The target was the bacterial immunity protein Imm1.

Target sequence: MVIDTWENGQYKEIWVYSEETDDDERAMCGLINGDWGWLNYYNEECDAGLSSRNPNYTGTDDETMNFIINGELDPYPLSCVLPAEQVMKALEYFEKYHKLPTFITWHDDNFA

Starting nanobody sequence: EVQLVESGGGLVQPGGSLRLSCAASGFTISKVWMYWVRQAPGKGLEWVSEISRFAGSRKYPDSVKGRFTISRDNAKNTLYLQMNSLRPEDTAVYYCAKPSYRQLIDNSKYRGQGTLVTVSS

This is the structural model for those sequences.
């Protein structure tokens, strides 16, 4: 299985697993809230991963938007939030090419 | 290399308090989901608390809600569990855990060696 999807109204949680080999632990998670989304890419199962950033965001980290993960609302800083269309394009790119899309601005959450 | 080291456990009377610490290295705790889990003698792992990435939403099961508080200190890269109004049924080895993406809570591979809490008269 390559894709797992959960939906609740305007919210979606989408997982794409690379799984090119048995040892391939790469995965991408996309969260959707209406017209907005957020991305996380894992290079390996234990990874903190890379998360999306909005390079045009000029506000503060105090401003947040909710997404649903594991059935629960969780607030995410608006600096991480992208248009839902861009999130979906990134998920489709990863599913098709098994590579990290370069059209997303990524932050490496494994390091400060 | 990811490392998690729990401390702060000990023997305490019912109604007492303890503060557990989890020193993390190899990753930034504010950017991942973190959990406290516990294992009572002869039992499986039980989820005790979680703190979400970024804004740090905190969640608890009913068995500990109102008594336990999860927190973190980003400058020290350390996770905490403040445990108040302790009961004999809270006796367990407590672990902090960094989840895998396939499961939000994982077994011994993604947790420290644990710290023992004994609540006894």
């Amino acid at each position: 299985m390559v894709i797992d999807t959960w939906e609740n109204g305007q919210y979606k949680e989408i997982w794409v697993y690379s799984e090119e080999t048995d040892d391939d632990e790469r995965a991408m998670c996309g969260l959707i809230n209406g017209d907005w989304g957020w991305l996380n890419y894992y290079n390996e199962e234990c990874d903190a991963g890379l998360s999306s950033r909005n390079p045009n965001y000029t506000g503060t980290d105090d401003e947040t938007m909710n997404f649903i993960i594991n059935g629960e609302l969780d607030p995410y800083p608006l600096s991480c939030v992208l248009p839902a269309e861009q999130v979906m394009k990134a998920l489709e790119y990863f599913e098709k090419y098994h590579k990290l899309p370069t059209f997303i601005t990524w932050h490496d959450d494994n390091f400060a | 290399e990811v490392q998690l080291v729990e401390s702060g456990g000990g023997l305490v009377q019912p109604g007492g308090s303890l503060r557990l610490s989890c020193a993390a290295s190899g990753f930034t705790i504010s950017k991942v989901w973190m959990y406290w889990v516990r294992q009572a003698p002869g039992k499986g792992l039980e989820w005790v608390s979680e703190i979400s990435r970024f804004a740090g939403s905190r969640k608890y099961p009913d068995s500990v809600k109102g008594r336990f508080t999860i927190s973190r200190d980003n400058a020290k890269n350390t996770l905490y569990l403040q445990m108040n109004s302790l009961r004999p049924e809270d006796t367990a080895v407590y672990y902090c855990a960094k989840p895998s993406y396939r499961q939000l809570i994982d077994n011994s591979k993604y947790r420290g060696q644990g710290t023992l809490v004994t609540v006894s008269s």

All structures and changes in binding described here were predicted, not measured.

The first mutant combined V32M and R102K, and modeling suggested that binding stayed about level with the starting design, which remained the incumbent. Binder Val32 had rested against target Ala48, and binder Arg102 against target Glu45. Both edits conserved side-chain character, which may explain the tolerance, but the mutant could not be placed reliably.

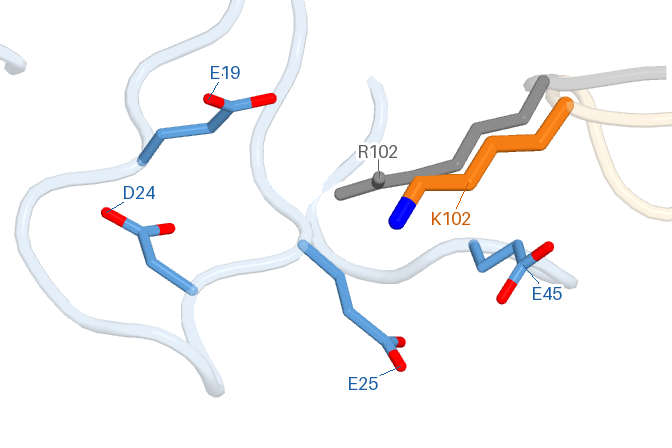
R102K near target Glu19, Glu25 and Glu45, with the old side chain gray, the new one orange and target residues blue. These views use one predicted model apiece and draw its polar contacts as dashes; the text counts only contacts that most of the models share.

With Y101N, binding was expected to decrease relative to the incumbent. Tyr101 in CDR3 had nestled among target Trp15, Tyr17, Ala27, Tyr42 and nearby glutamates, hydrogen-bonding to the backbones of Glu25 and Glu45. The asparagine's position was uncertain, but a small amide probably could not fill this partly aromatic pocket.

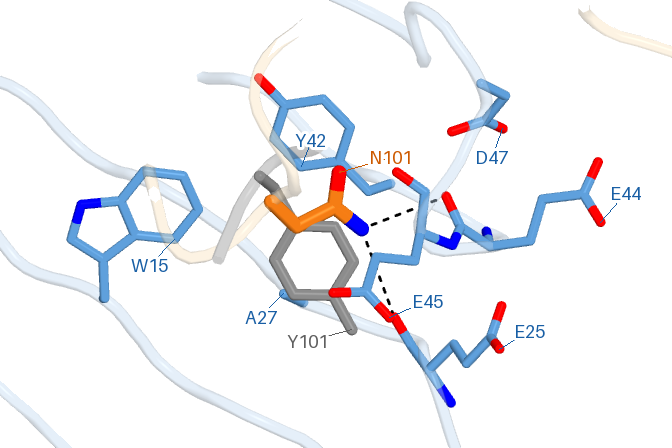
Y101N among target Trp15, Glu25, Ala27 and Tyr42.

For Y101S with L104N, the predicted interaction suffered. Binder Leu104 had only grazed target Asn70, so losing the tyrosine ring again seemed the likelier cause, although no dependable structure emerged.

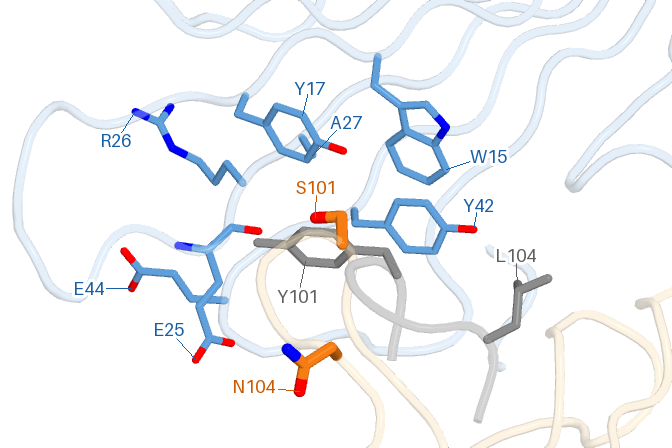
Y101S and L104N, with target Trp15, Tyr17 and Tyr42.

Modeling suggested that A55D with S100H loosened binding. Binder Ala55 had no lasting contact, whereas Ser100 in CDR3 had hydrogen-bonded to target Glu45. The new contacts were unresolved; either disturbing that bond or adding negative charge against an acidic target could have been responsible.

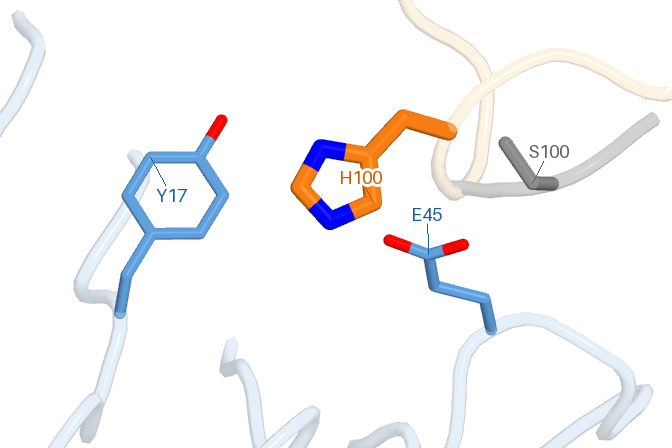
S100H beside target Tyr17 and Glu45.

Once K31H and R102Y were introduced, binding was expected to fall. Lys31 in CDR1 had touched target Asp109 while lying near the similarly charged target Arg53. Any relief of that repulsion may have been outweighed by removing the binder's arginine beside target Glu45, but the mutant's placement was too uncertain to tell.

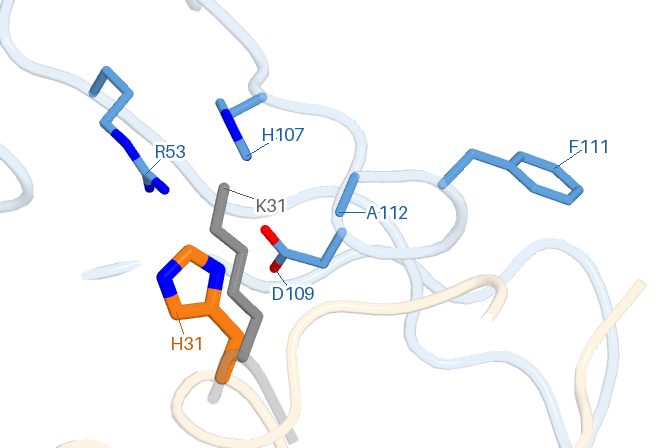
K31H near target Arg53, His107 and Asp109.

With S57I and S100Q, the modeled interaction weakened. Ser57 in CDR2 had merely brushed target Asp74 and Pro75. No trustworthy geometry was obtained, but a second setback on replacing binder Ser100 hinted that its small hydroxyl suited target Glu45.

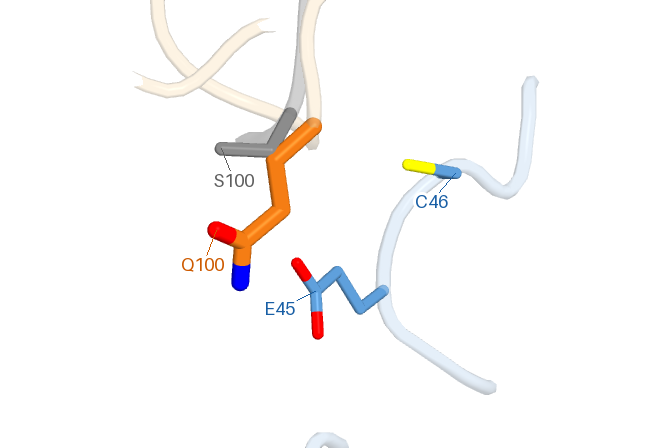
S100Q beside target Glu45 and Cys46.

The calculation indicated that S52Y with S100V loosened binding. These binder serines had hydrogen-bonded to target Asp74 and Glu45, respectively. A valine side chain cannot make such a bond, and tyrosine holds its hydroxyl much farther out. Neither could be located reliably, and their effects were not separable.

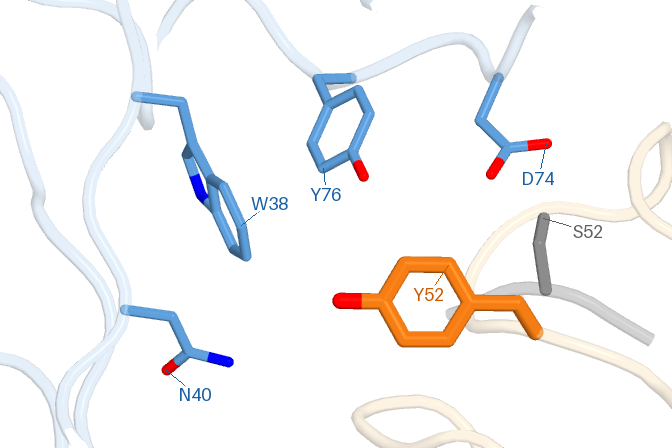
S52Y among target Trp38, Asn40, Asp74 and Tyr76.

For K59L with R102Y, binding was expected to decrease. Lys59 in CDR2 had formed a salt bridge with target Glu72, and binder Arg102 had lain against target Glu45. Removing two positive charges from acidic neighbors was a plausible cost, though the new arrangement remained unclear.

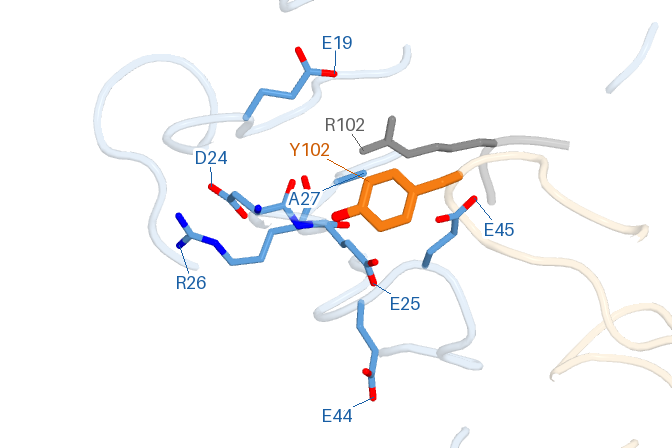
R102Y laid onto the incumbent's pose, near target Glu19, Glu25 and Glu45.

With R53P and S57T, the predicted interaction suffered. Binder Arg53 had leaned on target Trp38 and hydrogen-bonded to target Asn40 and Tyr42. Proline cannot donate those bonds and constrains the backbone, making it a likelier cause than the mild edit at binder Ser57. No reliable structure was available to check this.

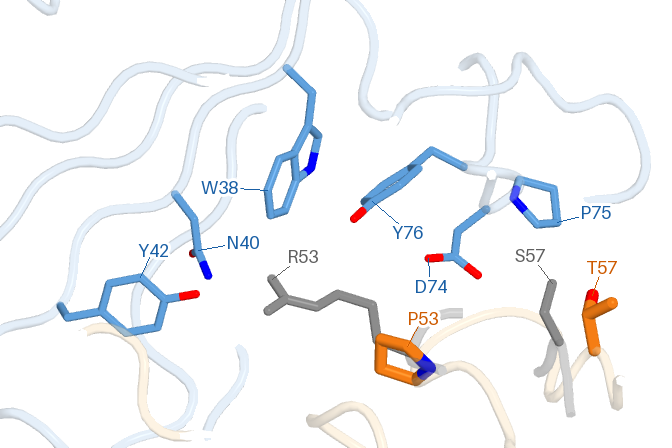
R53P and S57T, with target Trp38, Asn40, Tyr42 and Asp74.

The modeled complex suggested that L104N alone left binding essentially unchanged, and the edit was not kept. The leucine's glancing contact with target Asn70 disappeared, while binder Lys109 met target Cys46. This supported blaming Y101S for the earlier double mutant's decline.

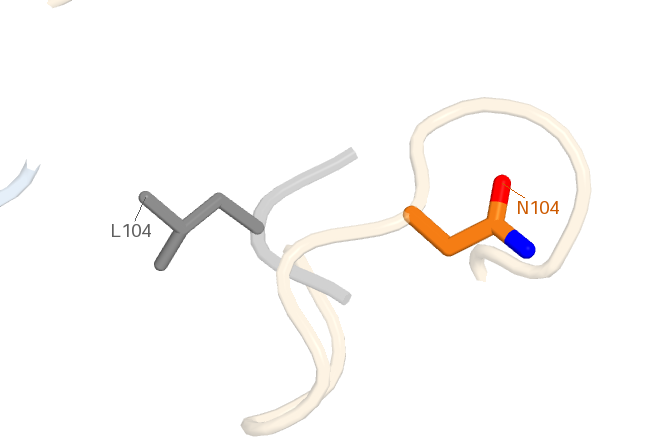
L104N with the old binder laid onto the new pose and no target residue close enough to draw.

With S100K alone, binding was expected to drop. The lysine's contacts were unresolved, but this mutant isolated the position: even a charge complementary to target Glu45 did not substitute for serine. The site probably needed a short hydrogen-bond donor.

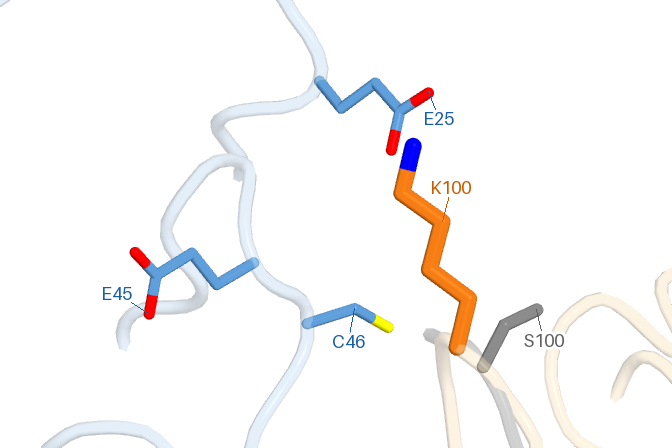
S100K near target Glu25, Glu45 and Cys46.

For S52K with Y101R, the computed interaction weakened. The edits replaced the serine bonded to target Asp74 and the ring lodged by target Trp15, Tyr17 and Tyr42. The mutant had no clear placement, and since losing binder Tyr101 could suffice, it said little about position 52.

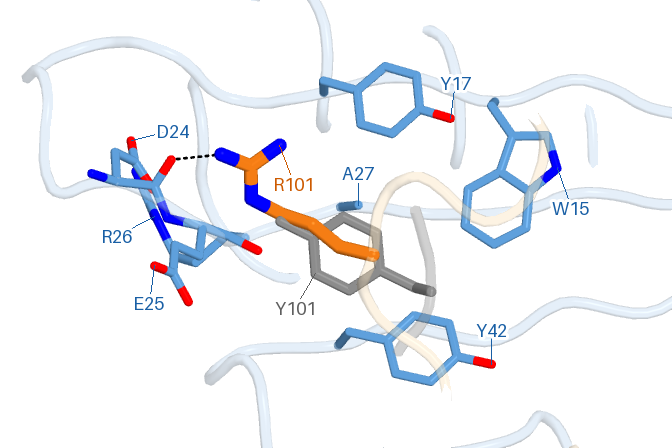
Y101R among target Trp15, Tyr17, Glu25 and Tyr42.

Modeling suggested that S57V with R102D loosened binding, so the starting design was still the incumbent. Binder Ser57 had contributed little contact, while aspartate reversed the charge beside target Glu45. Repulsion was a reasonable inference, though the new contacts could not be established.

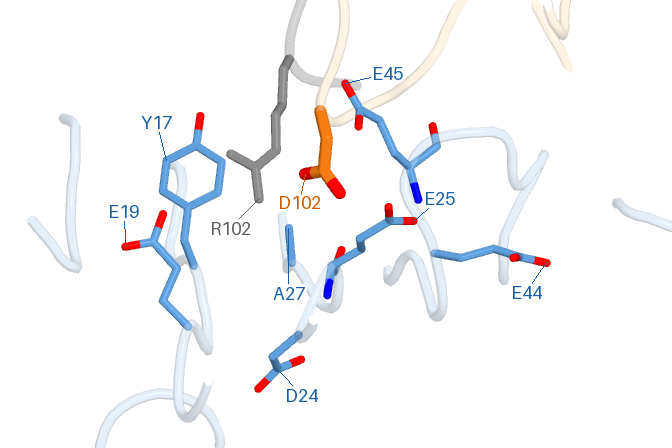
R102D laid onto the incumbent's pose, near target Glu19, Asp24 and Glu45.

Once F54Y and A55V were introduced in CDR2, binding was expected to increase, and this mutant became the incumbent. Binder Tyr54 kept the phenylalanine's contacts with target Trp38, Tyr76 and Pro77, lost Cys80, and added hydrogen bonds to Ser51 and Asp109. Binder Val55 reached target Pro75, where alanine had no steady partner, and binder Trp33 gained a hydrogen bond to target Asp74. The added hydroxyl, the extra nonpolar surface or both could have helped.

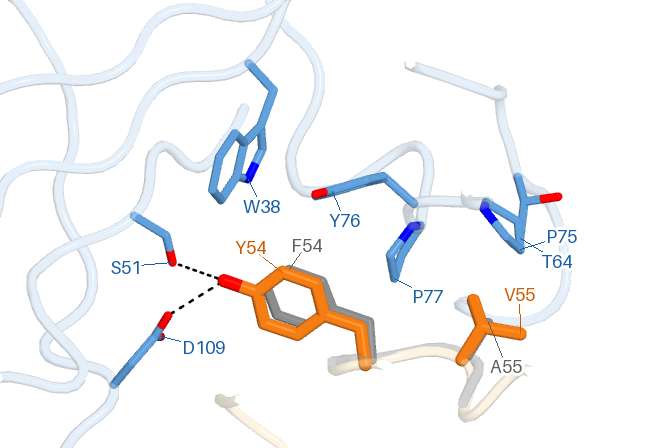
F54Y and A55V among target Trp38, Ser51, Pro75, Tyr76 and Asp109.

With S52R added, the predicted interaction benefited, and the edit was carried forward. In the incumbent, binder Ser52 had only skimmed target Asp74; arginine formed salt bridges with both Glu72 and Asp74. Its reach and charge apparently suited this acidic loop. Binder Trp33 and Tyr54 lost their hydrogen bonds to target Asp74 and Asp109, while binder Ser57 bonded to Asp74 and binder Lys98 to the backbone of target Asp47.

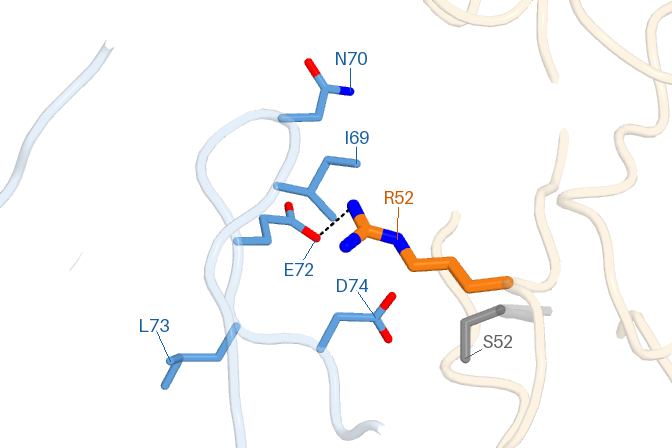
S52R beside target Asn70, Glu72 and Asp74.

The modeled complex suggested that S57Y with Y110H loosened binding. Binder Tyr57 lost the serine's hydrogen bond to target Asp74 and found no stable replacement, whereas binder His110 preserved the contact with target Cys46. This pointed toward position 57 without isolating it, and binder Arg53 also lost its bond to target Tyr42.

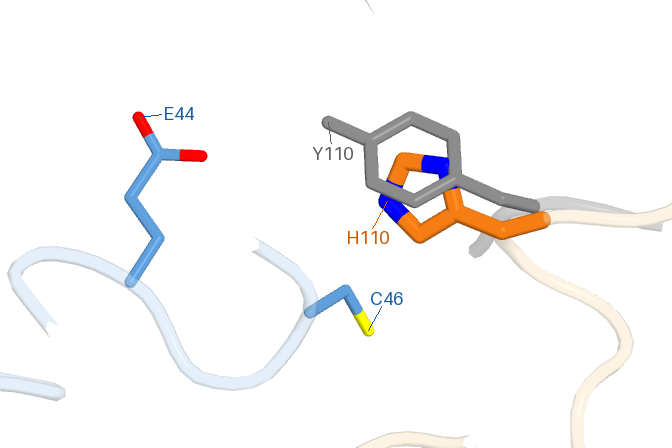
Y110H beside target Glu44 and Cys46.

For T28S with R52S, binding was expected to decrease. Binder Ser28 touched target Ala112 in place of the threonine's hydrogen bond to the backbone of target Asn110. Binder Ser52 offered a hydrogen bond to target Asp74 but gave up the salt bridges. Undoing the arginine probably explained the decline, despite a new bond from binder Gln103 to target Asn70.

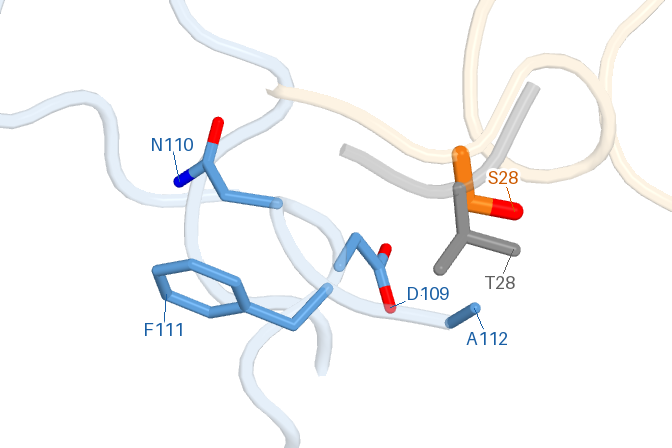
T28S near target Asp109, Asn110 and Ala112.

With T28S and K31G in CDR1, the predicted interaction benefited greatly, and both edits were kept. Binder Ser28 traded the bond to target Asn110 for a seat against Asp109, with a hydrogen bond between their backbones. Binder Gly31 gave up the lysine's contacts with target His107 and Phe111 and scarcely reached Asp109, but it no longer held a positive charge near target Arg53. Binder Phe27 also met target Ala48, and binder Arg53 bonded to target Tyr76. Less repulsion and a more flexible loop may have let CDR1 settle, although neither edit was tested alone.

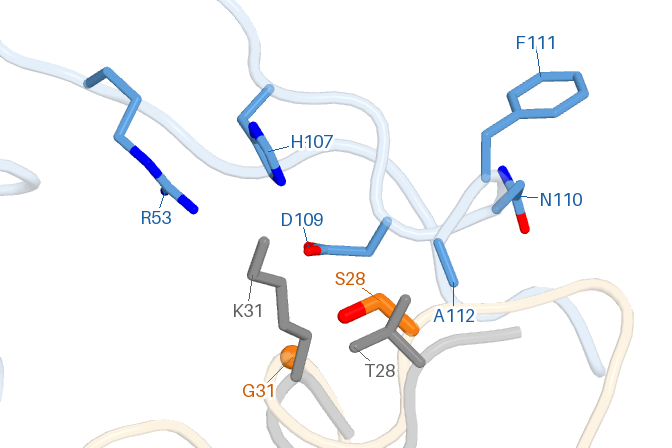
T28S and K31G near target Arg53, His107, Asp109 and Asn110.

This last mutant was the best overall, carrying T28S, K31G, S52R, F54Y and A55V. It was predicted to bind far better than the starting design, with moderate confidence in the modeled interface.

Final sequence: EVQLVESGGGLVQPGGSLRLSCAASGFSISGVWMYWVRQAPGKGLEWVSEIRRYVGSRKYPDSVKGRFTISRDNAKNTLYLQMNSLRPEDTAVYYCAKPSYRQLIDNSKYRGQGTLVTVSS

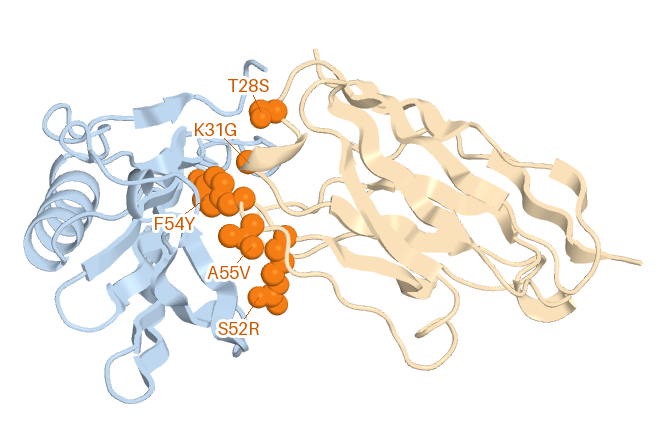
The final complex, with the target pale blue, the binder pale orange and side chains that differ from the start as orange spheres.

In CDR3, the predictions favored a large aromatic residue, Tyr101, in the pocket of target Trp15, Tyr17 and Tyr42, and a small hydroxyl, Ser100, beside target Glu45. Paired edits also supported a positive charge at binder position 102, whose arginine finally bridged target Glu19 and Glu45.

In CDR2, they favored the long, positive Arg52 at target Glu72 and Asp74, with binder Lys59, Arg53 and Ser57 retained for their polar contacts. Binder Tyr54 and Val55 together supplied a hydrogen-bonding ring and a compact nonpolar group around target Trp38 and Pro75. In CDR1, the small pair Ser28 and Gly31 was preferred near target Asp109.

The predictions argued against replacing binder Tyr101 or enlarging Ser100. More tentatively, they disfavored proline at binder position 53, stripping positive charge from beside the target's acidic loops, and keeping it next to target Arg53.